# Design review: a two-helix minibinder against a DUF2203 family protein

Target, a DUF2203 family protein from Planctomycetota (possibly one domain of it): MVAEETLLTVGEVNQRLPLVKSIVKDIVGLHADISFRKQRLHSLRERHPAPKSADSVYEQEVQQMEDELSQDEARLEAFSDELLQIGGTLTDARVGRVDFPGDLSGERVYFCWQDGESEVLFWHAGVCDGASRVSLFQETGSGDFSADSGLGCDSDPGL

Starting binder, 64 residues: SSEESAREFKEILRPLLKNYQERKKAIEESGEGSSEARKTASSAFRRIEGLKEMIEALKKALSQ

In silico complex, binder last:
């Protein structure tokens, strides 16, 4: 059994990216397909809110669509579990964003990778959405990563 | 670094490769030609290719 949390270096995360990219390709594709089919089902139910017969060909087709969506949502969750096996937490299935717990100069952070990026380019300190990612290659006057950087990730100092 | 690479191989990569190879083998032995089976086989193949790339990188770190 792997420890609950293993902190990774940025190099270790980058070493895992070939597998991460493979898993995320499946996640992004399946998520987009599920989203499209959910919208179609929603539209169908708006036009036919109260079917008169449960045995109708229409209702049987709607039920099959629902069953297929349920199976595919379980597949999406299984892909997310594959990422967890290599230390990655899926944070946004639409864009394929993954966080890895990491150690950056002695500080616990999340290294953040998103589908389309060739390597890990960003990190964040706490619970953040993708808009609050800090560049690993940011050129500042300090040269160190500091709690006083003023970057927009919400690292609540009172907690 | 050699010791860290060997640990990663033994504890993480080798079990994953075995699992994906078993998944691929199971699909091939089923003989199923459905679209869903082909997608699943393609995904397993891509997983194995990604792992082989990771293993090659680790072998370079271990080759001293």
């Amino acid at each position: 059994m792997v420890a609950e949390e293993t902190l990774l270096t940025v190099g270790e995360v980058n070493q895992r990216l070939p597998l991460v990219k493979s898993i995320v390709k499946d996640i992004v594709g399946l998520h987009a397909d599920i989203s499209f089919r959910k919208q179609r089902l929603h539209s169908l139910r708006e036009r036919h809110p109260a079917p008169k017969s449960a045995d109708s060909v229409y209702e049987q087709e709607v039920q099959q669509m629902e069953d297929e969506l349920s199976q595919d949502e379980a597949r999406l969750e299984a892909f997310s579990d594959e990422l967890l096996q290599i230390g990655g937490t899926l944070t946004d299935a639409r864009v394929g964003r993954v966080d890895f717990p990491g150690d950056l100069s002695g500080e616990r952070v999340y290294f953040c990778w998103q589908d389309g990026e060739s390597e890990v380019l960003f990190w964040h300190a706490g619970v953040c959405d993708g808009a609050s990612r800090v560049s690993l290659f940011q050129e500042t006057g300090s040269g160190d990563f500091s709690a006083d950087s003023g970057l927009g990730c919400d690292s609540d100092p009172g907690l | 670094s050699s010791e860290e690479s060997a640990r990663e191989f033994k504890e993480i990569l080798r079990p994953l490769l075995k699992n994906y190879q078993e998944r691929k083998k199971a699909i091939e032995e089923s003989g199923e030609g459905s679209s869903e089976a082909r997608k699943t086989a393609s995904s397993a193949f891509r997983r194995i290719e990604g792992l082989k790339e990771m293993i090659e990188a680790l072998k370079k770190a271990l080759s001293q």

The site lay mostly on two helical stretches of the target. One ran from Glu12 to Asp26, with nonpolar Pro18, Leu19 and Ile23 set among polar neighbours. The other supplied Arg75, Phe79, Glu82, Gln85 and Ile86, and a loop around Leu7 bordered the site.

In the starting binder, helix 1 presented Glu8 to the target's Arg16, and Tyr20 and Arg23 to its Glu82. Helix 2 ran along the first stretch, with Ser43, Arg46 and Arg47 near the target's Asp26, and Leu51, Glu53 and Met54 over its Pro18 and Leu19. All structures here were computed, and every effect on binding is a prediction drawn from how a model judged the interface, not a measurement.

## Around the target's Glu82 and Arg75

The first candidate combined I12L and Y20L in helix 1, and the modelled interface deteriorated sharply. The binder's Ile12 had only grazed the target's Arg16 and Ile86, whereas Tyr20 had rested on Leu19 and Glu82 and hydrogen-bonded to the latter. The candidate could not be placed reliably on the target. Leucine has neither a ring nor a hydroxyl, so losing the tyrosine was the likelier cause, although the pair did not separate the effects.

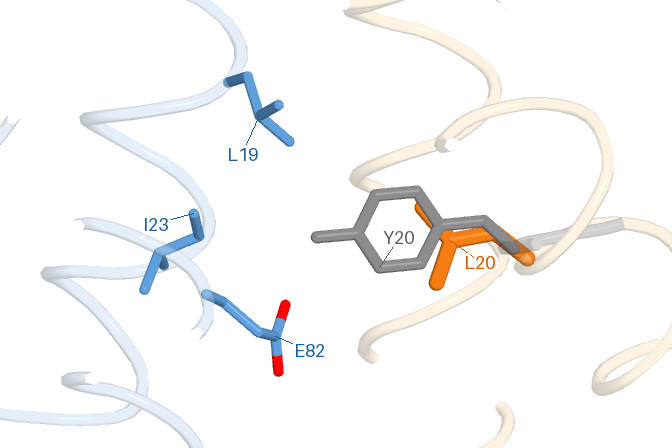
Y20L laid onto the earlier design's pose, with the old side chain in gray, the new one in orange and the target's Leu19, Ile23 and Glu82 in blue. These views use one predicted model apiece and draw its polar contacts as dashes; the text goes by what most predictions agree on, which may be fewer bonds.

E36R, in helix 2, was predicted to be harmless but no help, and was not kept. The binder's Glu36 had no stable partner in the starting model. Arginine formed a salt bridge with the target's Asp72 but also came close to its Arg75, so attraction and repulsion may have cancelled.

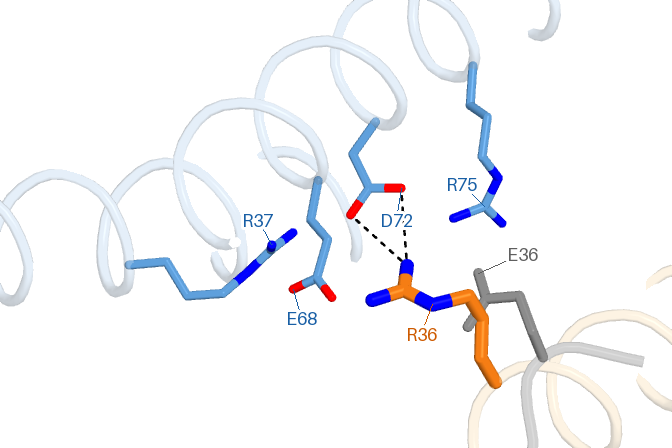
E36R with the target's Arg37, Glu68, Asp72 and Arg75.

With Y20R and R47H together, the modelled interface deteriorated severely. The binder's Arg47 had lain across the target's Leu19, Ser22 and Ile23, hydrogen-bonding to Ser22 and forming salt bridges with both Asp26 and Glu82. Histidine is shorter and mostly uncharged, and probably could not span those acids. Arginine at 20 might in principle have paired with Glu82 in place of the tyrosine, but no dependable binding mode emerged.

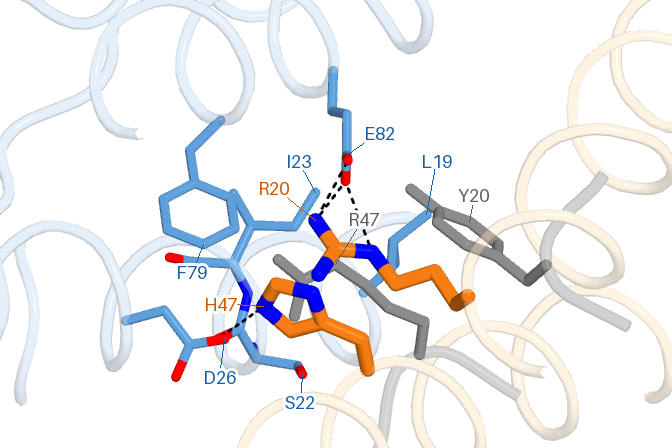
Y20R and R47H with the target's Leu19, Ser22, Ile23, Asp26, Phe79 and Glu82.

## Between the target's Arg16 and Asp26

The next candidate carried only E8L, in helix 1, and the modelled interface improved. The binder's Glu8 had formed a salt bridge with the target's Arg16, and leucine packed against that residue instead. An exposed salt bridge competes with water, and covering the nonpolar stem of an arginine may have been worth more.

Elsewhere, the binder's Ala57 settled against the target's Gln15. Binder Arg23 lost its salt bridge with Glu82, Tyr20 stopped packing on that acid, and Arg47 gave up a hydrogen bond to Ser22. Despite those losses, this became the best design so far, and Leu8 was carried forward.

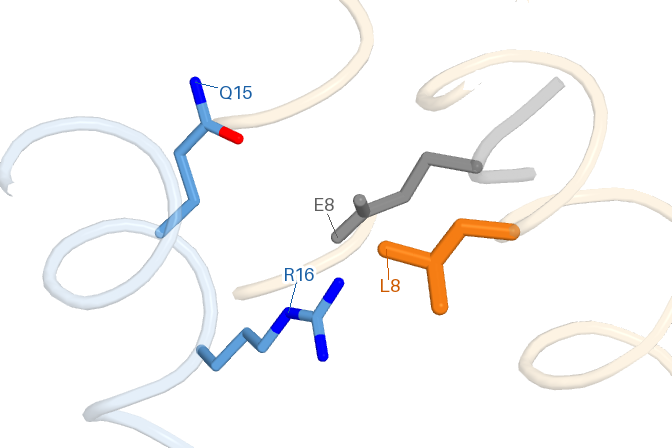
E8L with the target's Gln15 and Arg16.

S43K with R47Q, both in helix 2, was predicted to be very harmful. The binder's Ser43 had hydrogen-bonded to the target's Asp26, while Arg47 had linked Asp26 and Glu82. Glutamine can donate hydrogen bonds but cannot form salt bridges, and a lysine one turn away apparently did not compensate: the model found no convincing placement.

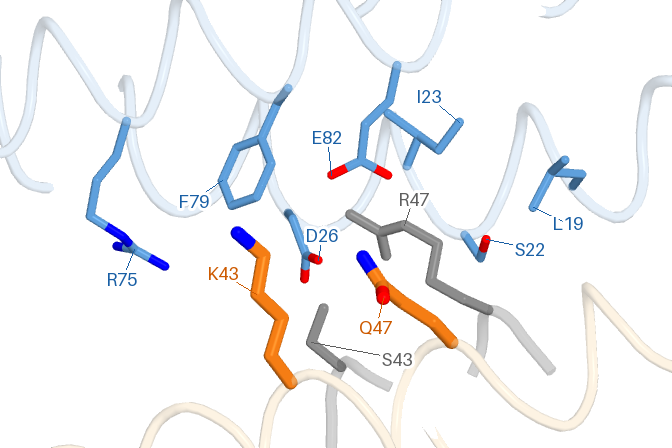
S43K and R47Q laid onto the earlier design's pose, with the target's Leu19, Ser22, Ile23, Asp26, Arg75, Phe79 and Glu82.

I12N alone caused a steep deterioration of the modelled interface. The binder's Ile12 had merely brushed the target's Gln85 and Ile86, yet with asparagine the docking became uncertain. Such faint contacts did not explain the result. Asparagine is a poor helix former, so the damage may have been to helix 1 itself.

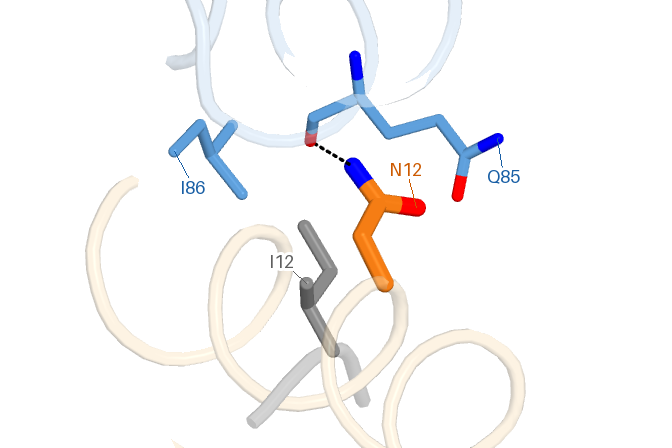
I12N with the target's Gln85 and Ile86.

A candidate with E4P and R47P was predicted to be harmful. The binder's Glu4 had sat near the like-charged target Glu12, and proline there made no lasting contact. The binder adopted a different pose, in which Pro47 lay against the target's Arg16, away from the acids that Arg47 had held. Proline both removes the charge and interrupts backbone hydrogen bonding in a helix, and either could have contributed.

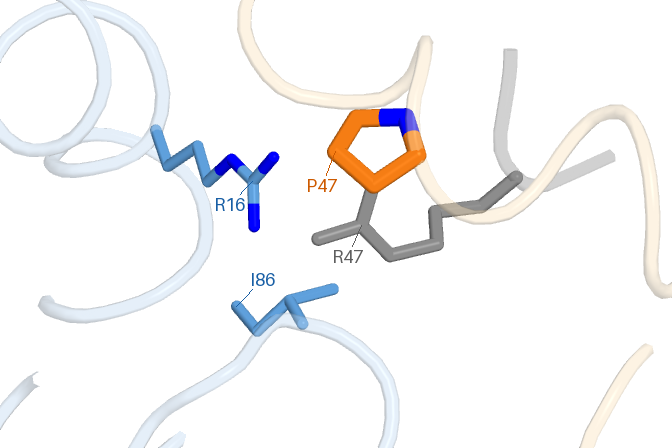
R47P with the target's Arg16 and Ile86, the old binder laid onto the new pose.

When R23I was paired with R46K, the modelled interface deteriorated greatly. The binder's Arg23 no longer had a consistent partner, but Arg46 had leaned on the target's Lys25, despite their like charges, and formed a salt bridge with Asp26. The candidate had no trustworthy pose. Lysine keeps the charge but loses arginine's flat, multiply hydrogen-bonding head, which may have mattered; isoleucine at 23 could also have disturbed the binder.

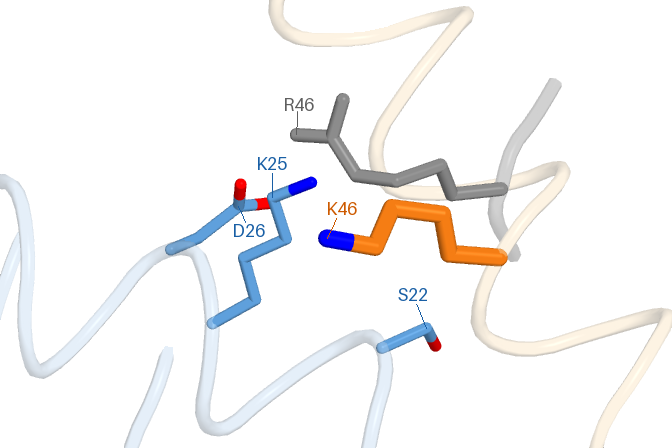
R46K laid onto the earlier design's pose, with the target's Ser22, Lys25 and Asp26.

## The first turns of helix 1 and the face over Pro18

E53M and M54Q together, in helix 2, were predicted to be harmful. The binder's Glu53 had packed against the target's Pro18, and Met54 against Arg16 and Leu19. Met53 found no regular partner, and Gln54 hydrogen-bonded to the backbone of the target's Gln15. The pose shifted, bringing helix 1 into new contacts while Arg46 left the target's Lys25 and Arg47 lost its bond to the Ser22 backbone. A polar amide was probably poor compensation for methionine on this nonpolar patch.

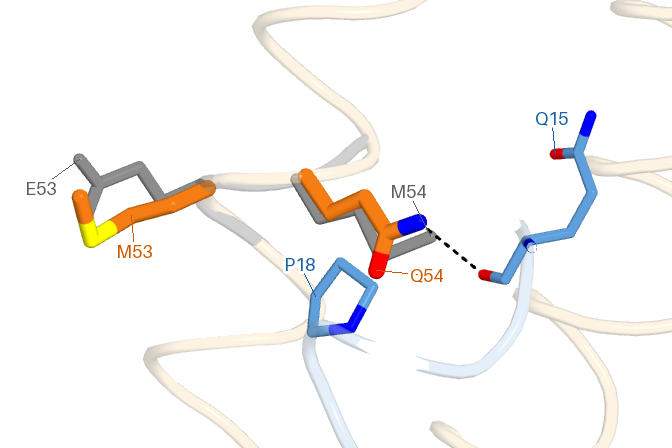
E53M and M54Q with the target's Gln15 and Pro18, the old binder laid onto the new pose.

The charge reversals E4R and R47E made the modelled interface deteriorate drastically. Arginine at binder position 4 could have relieved the repulsion with the target's Glu12, but glutamate at 47 put a negative charge where arginine had bridged the target's Asp26 and Glu82. That mismatch was the probable reason no credible complex formed, and it left the value of Arg4 unknown.

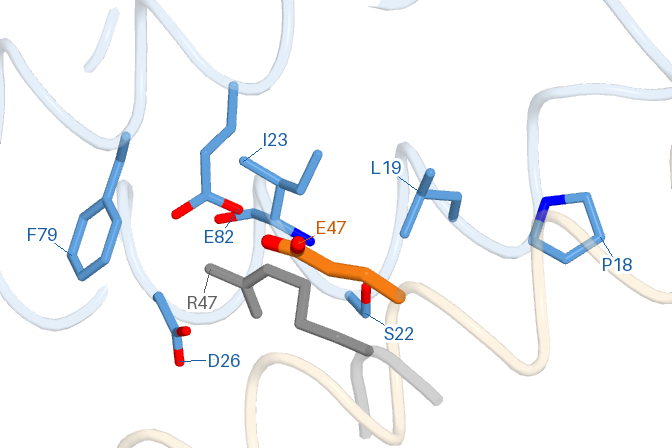
R47E laid onto the earlier design's pose, with the target's Pro18, Leu19, Ser22, Ile23, Asp26, Phe79 and Glu82.

E53R with A61F was predicted to be strongly harmful. The binder's Arg53 packed on the target's Pro18 as glutamate had, and Phe61, like the alanine before it, only skimmed Gln15. These contacts offered no explanation for so large a decline.

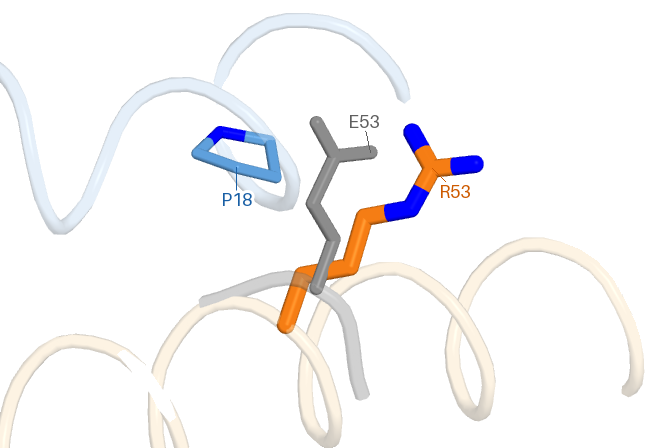
E53R with the target's Pro18.

For E53K with L58A, the modelled interface deteriorated. Lys53 lost the contact with the target's Pro18, and Ala58 lost leucine's light touch on Gln15. The binder's Ala57 also left Gln15, and Arg46 left Lys25. Tyr20 regained its packing on Glu82, while binder Lys39 came against the like-charged target Arg75. Helix 2 seemed less well seated near Pro18, though neither substitution could be blamed alone.

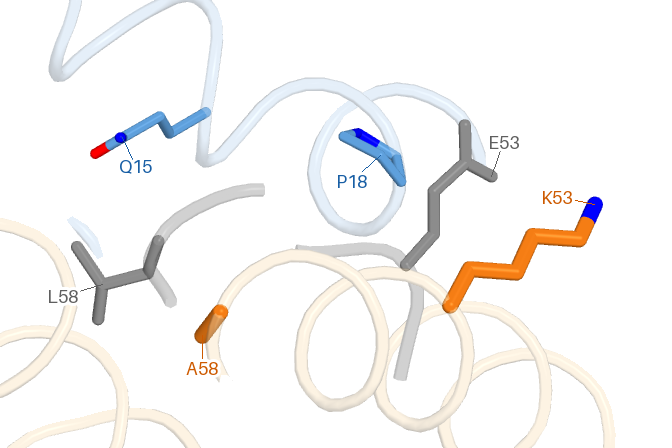
E53K and L58A with the target's Gln15 and Pro18.

I12L returned alongside G50A, and the pair was predicted to be helpful. The binder's Leu12 packed on the target's Arg16, where Ile12 had only brushed Gln85 and Ile86. In helix 2, Gly50 had scarcely reached the target's Pro18 and Leu19, and alanine packed on both. Its methyl group plausibly filled a small gap, and alanine also favours a helix more than glycine does.

The binder's Met54 gained contact with Pro18, Tyr20 packed on Glu82, and Arg47 recovered a hydrogen bond to Ser22, while packing by Arg46, Leu51 and Ala57 lapsed. The credit could not be divided, and both substitutions entered the best design so far. The result also strengthened the suspicion that Y20L had caused the first candidate's decline.

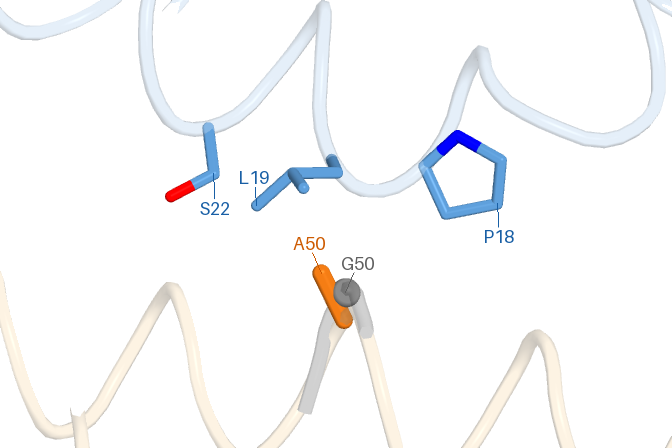
G50A with the target's Pro18, Leu19 and Ser22.

## The target's Leu7 loop and Phe79

With S5R and S43R, the modelled interface improved. The binder's Ser5 had made no persistent contact, whereas arginine reached the backbone of the target's Leu7 with a hydrogen bond and formed a salt bridge with Glu12. At 43, arginine traded serine's hydrogen bond to Asp26 for packing on Asp26 and Phe79, at the price of approaching the target's Arg75.

The binder's Phe9, Leu16 and Leu51 also gained packing on the target's Arg16, Gln85 and Leu19, respectively. The longer side chains appeared to extend the interface at both ends, and both were carried into the best design so far.

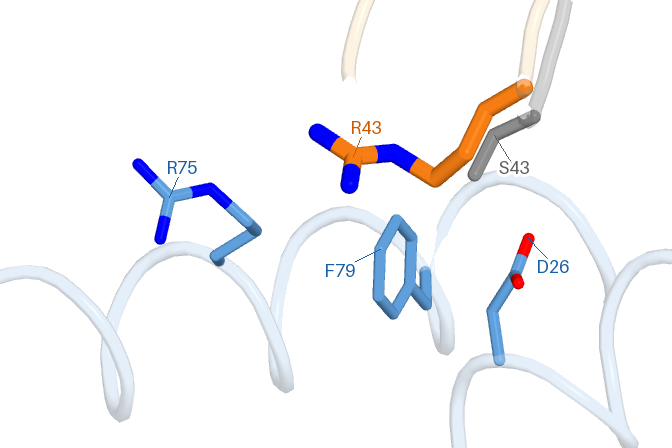
S43R with the target's Asp26, Arg75 and Phe79.

L12E with R43N was predicted to be harmless, with no gain, and was not adopted. The binder's Leu12 by then only lightly touched the target's Arg16 and Gln85, and glutamate made no steady contact. Asn43 gave up Phe79 and the proximity to Arg75, but packed on Asp26 and hydrogen-bonded to it. Binder Leu16 lost its packing on Gln85.

Arginine was therefore not essential at 43 in this combination, hinting that Arg5 had supplied much of the preceding gain. Nor did position 12 strictly need a nonpolar residue. Glutamate suits a helix better than asparagine, which fitted a structural reading of I12N, although the surrounding design had also changed.

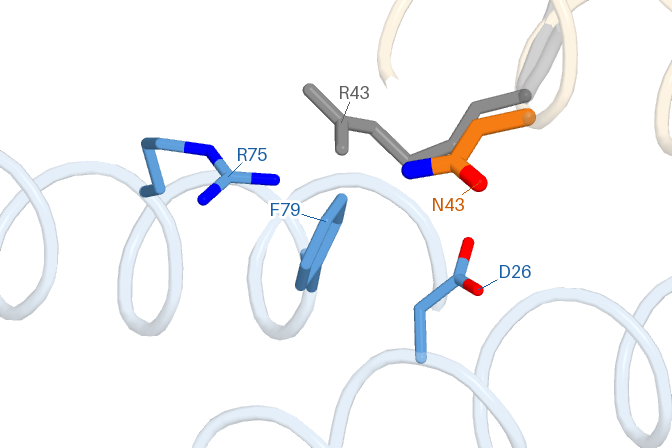
R43N with the target's Asp26, Arg75 and Phe79.

## The binder's loop, its ends and helix 2

E32D left the modelled interface essentially unchanged. This position lay in the loop between the binder's helices, and neither acid engaged the target, so Glu32 stayed.

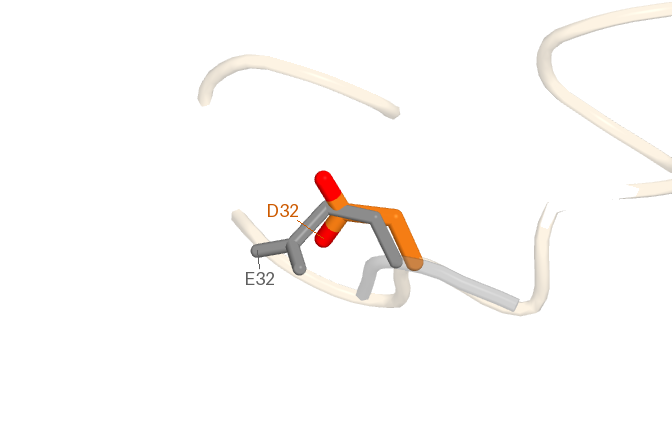
E32D, with no target residue close enough to be drawn.

A61V, near the end of helix 2, was predicted to be neutral and was not retained. Alanine no longer reached the target in this design, and the somewhat larger valine did not either.

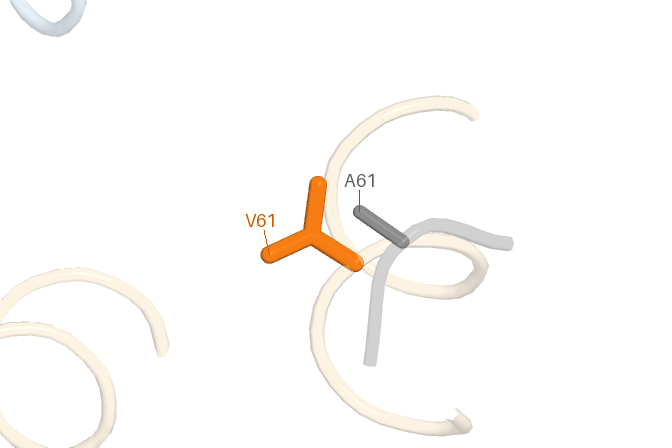
A61V, with no target residue near enough to show.

The candidate with S2Q also made no appreciable difference to the modelled interface. At the start of helix 1, neither serine nor the longer glutamine found a target partner, and Ser2 remained.

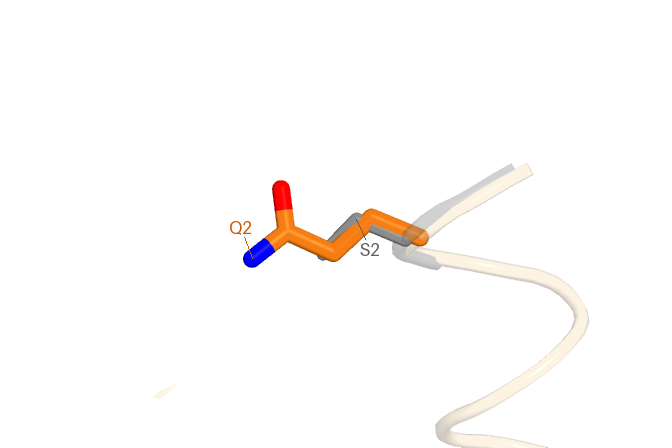
S2Q, with no target residue within drawing range.

R46K combined with E53F was predicted to be severely harmful. The binder's Arg46 had held a salt bridge to the target's Asp26, and Glu53 had rested on Pro18. Although aromatic rings often stack well on proline, the candidate could not be docked with confidence. Both positions had featured in earlier declines, so either substitution might have been responsible.

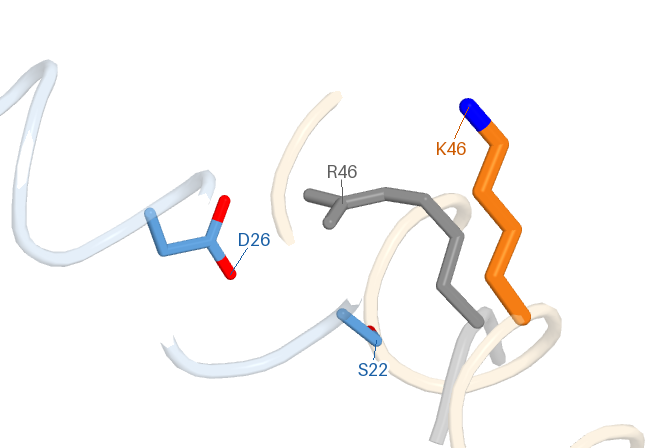
R46K laid onto the earlier design's pose, with the target's Ser22 and Asp26.

## The whole interface

The best design overall carried S5R, E8L, I12L, S43R and G50A: SSEERARLFKELLRPLLKNYQERKKAIEESGEGSSEARKTASRAFRRIEALKEMIEALKKALSQ

Its modelled interface was confident and greatly improved over the start. Helix 2 covered the target from Arg16 to Asp26, and the binder's unchanged Glu36 formed a salt bridge with Arg75. Helix 1 touched the target through Arg5, Phe9, Leu16 and Tyr20. Leu8 and Leu12 were not among the firm contacts in this model, so any lasting benefit from them may have been indirect.

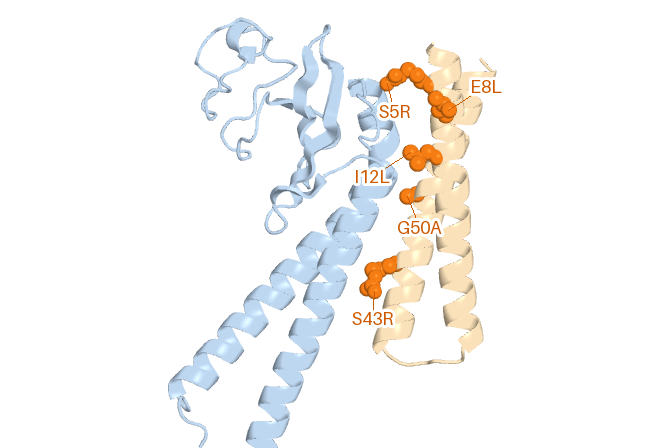
The final complex, with the target in pale blue, the binder in pale orange and the side chains that differ from the start as orange spheres.

## What this target wants

The predictions favoured a long, positive side chain between the target's Asp26 and Glu82. Binder Arg47 filled that role, supported by Arg46 at Asp26 and Tyr20 at Glu82. Every candidate that replaced one of these fared worse, even with lysine at 46, though each also carried another substitution.

Over the target's Pro18 and Leu19, the predictions favoured close nonpolar packing from a small Ala50 with Leu51 and Met54. Glu53 was best left alone, since all its replacements appeared in poorer candidates, again always in pairs. Near the target's Arg16, leucine at binder position 8 was preferred to a salt-bridging glutamate, and arginine at 5 suited Glu12 and the Leu7 backbone. Position 43 accommodated serine, arginine or asparagine beside Asp26.

The changes to avoid, on these predictions, were an acid, a proline or a shorter neutral residue at 47, asparagine at 12, and probably a polar residue at 54. Modest substitutions away from the target, at binder positions 2, 32 and 61, offered no predicted gain.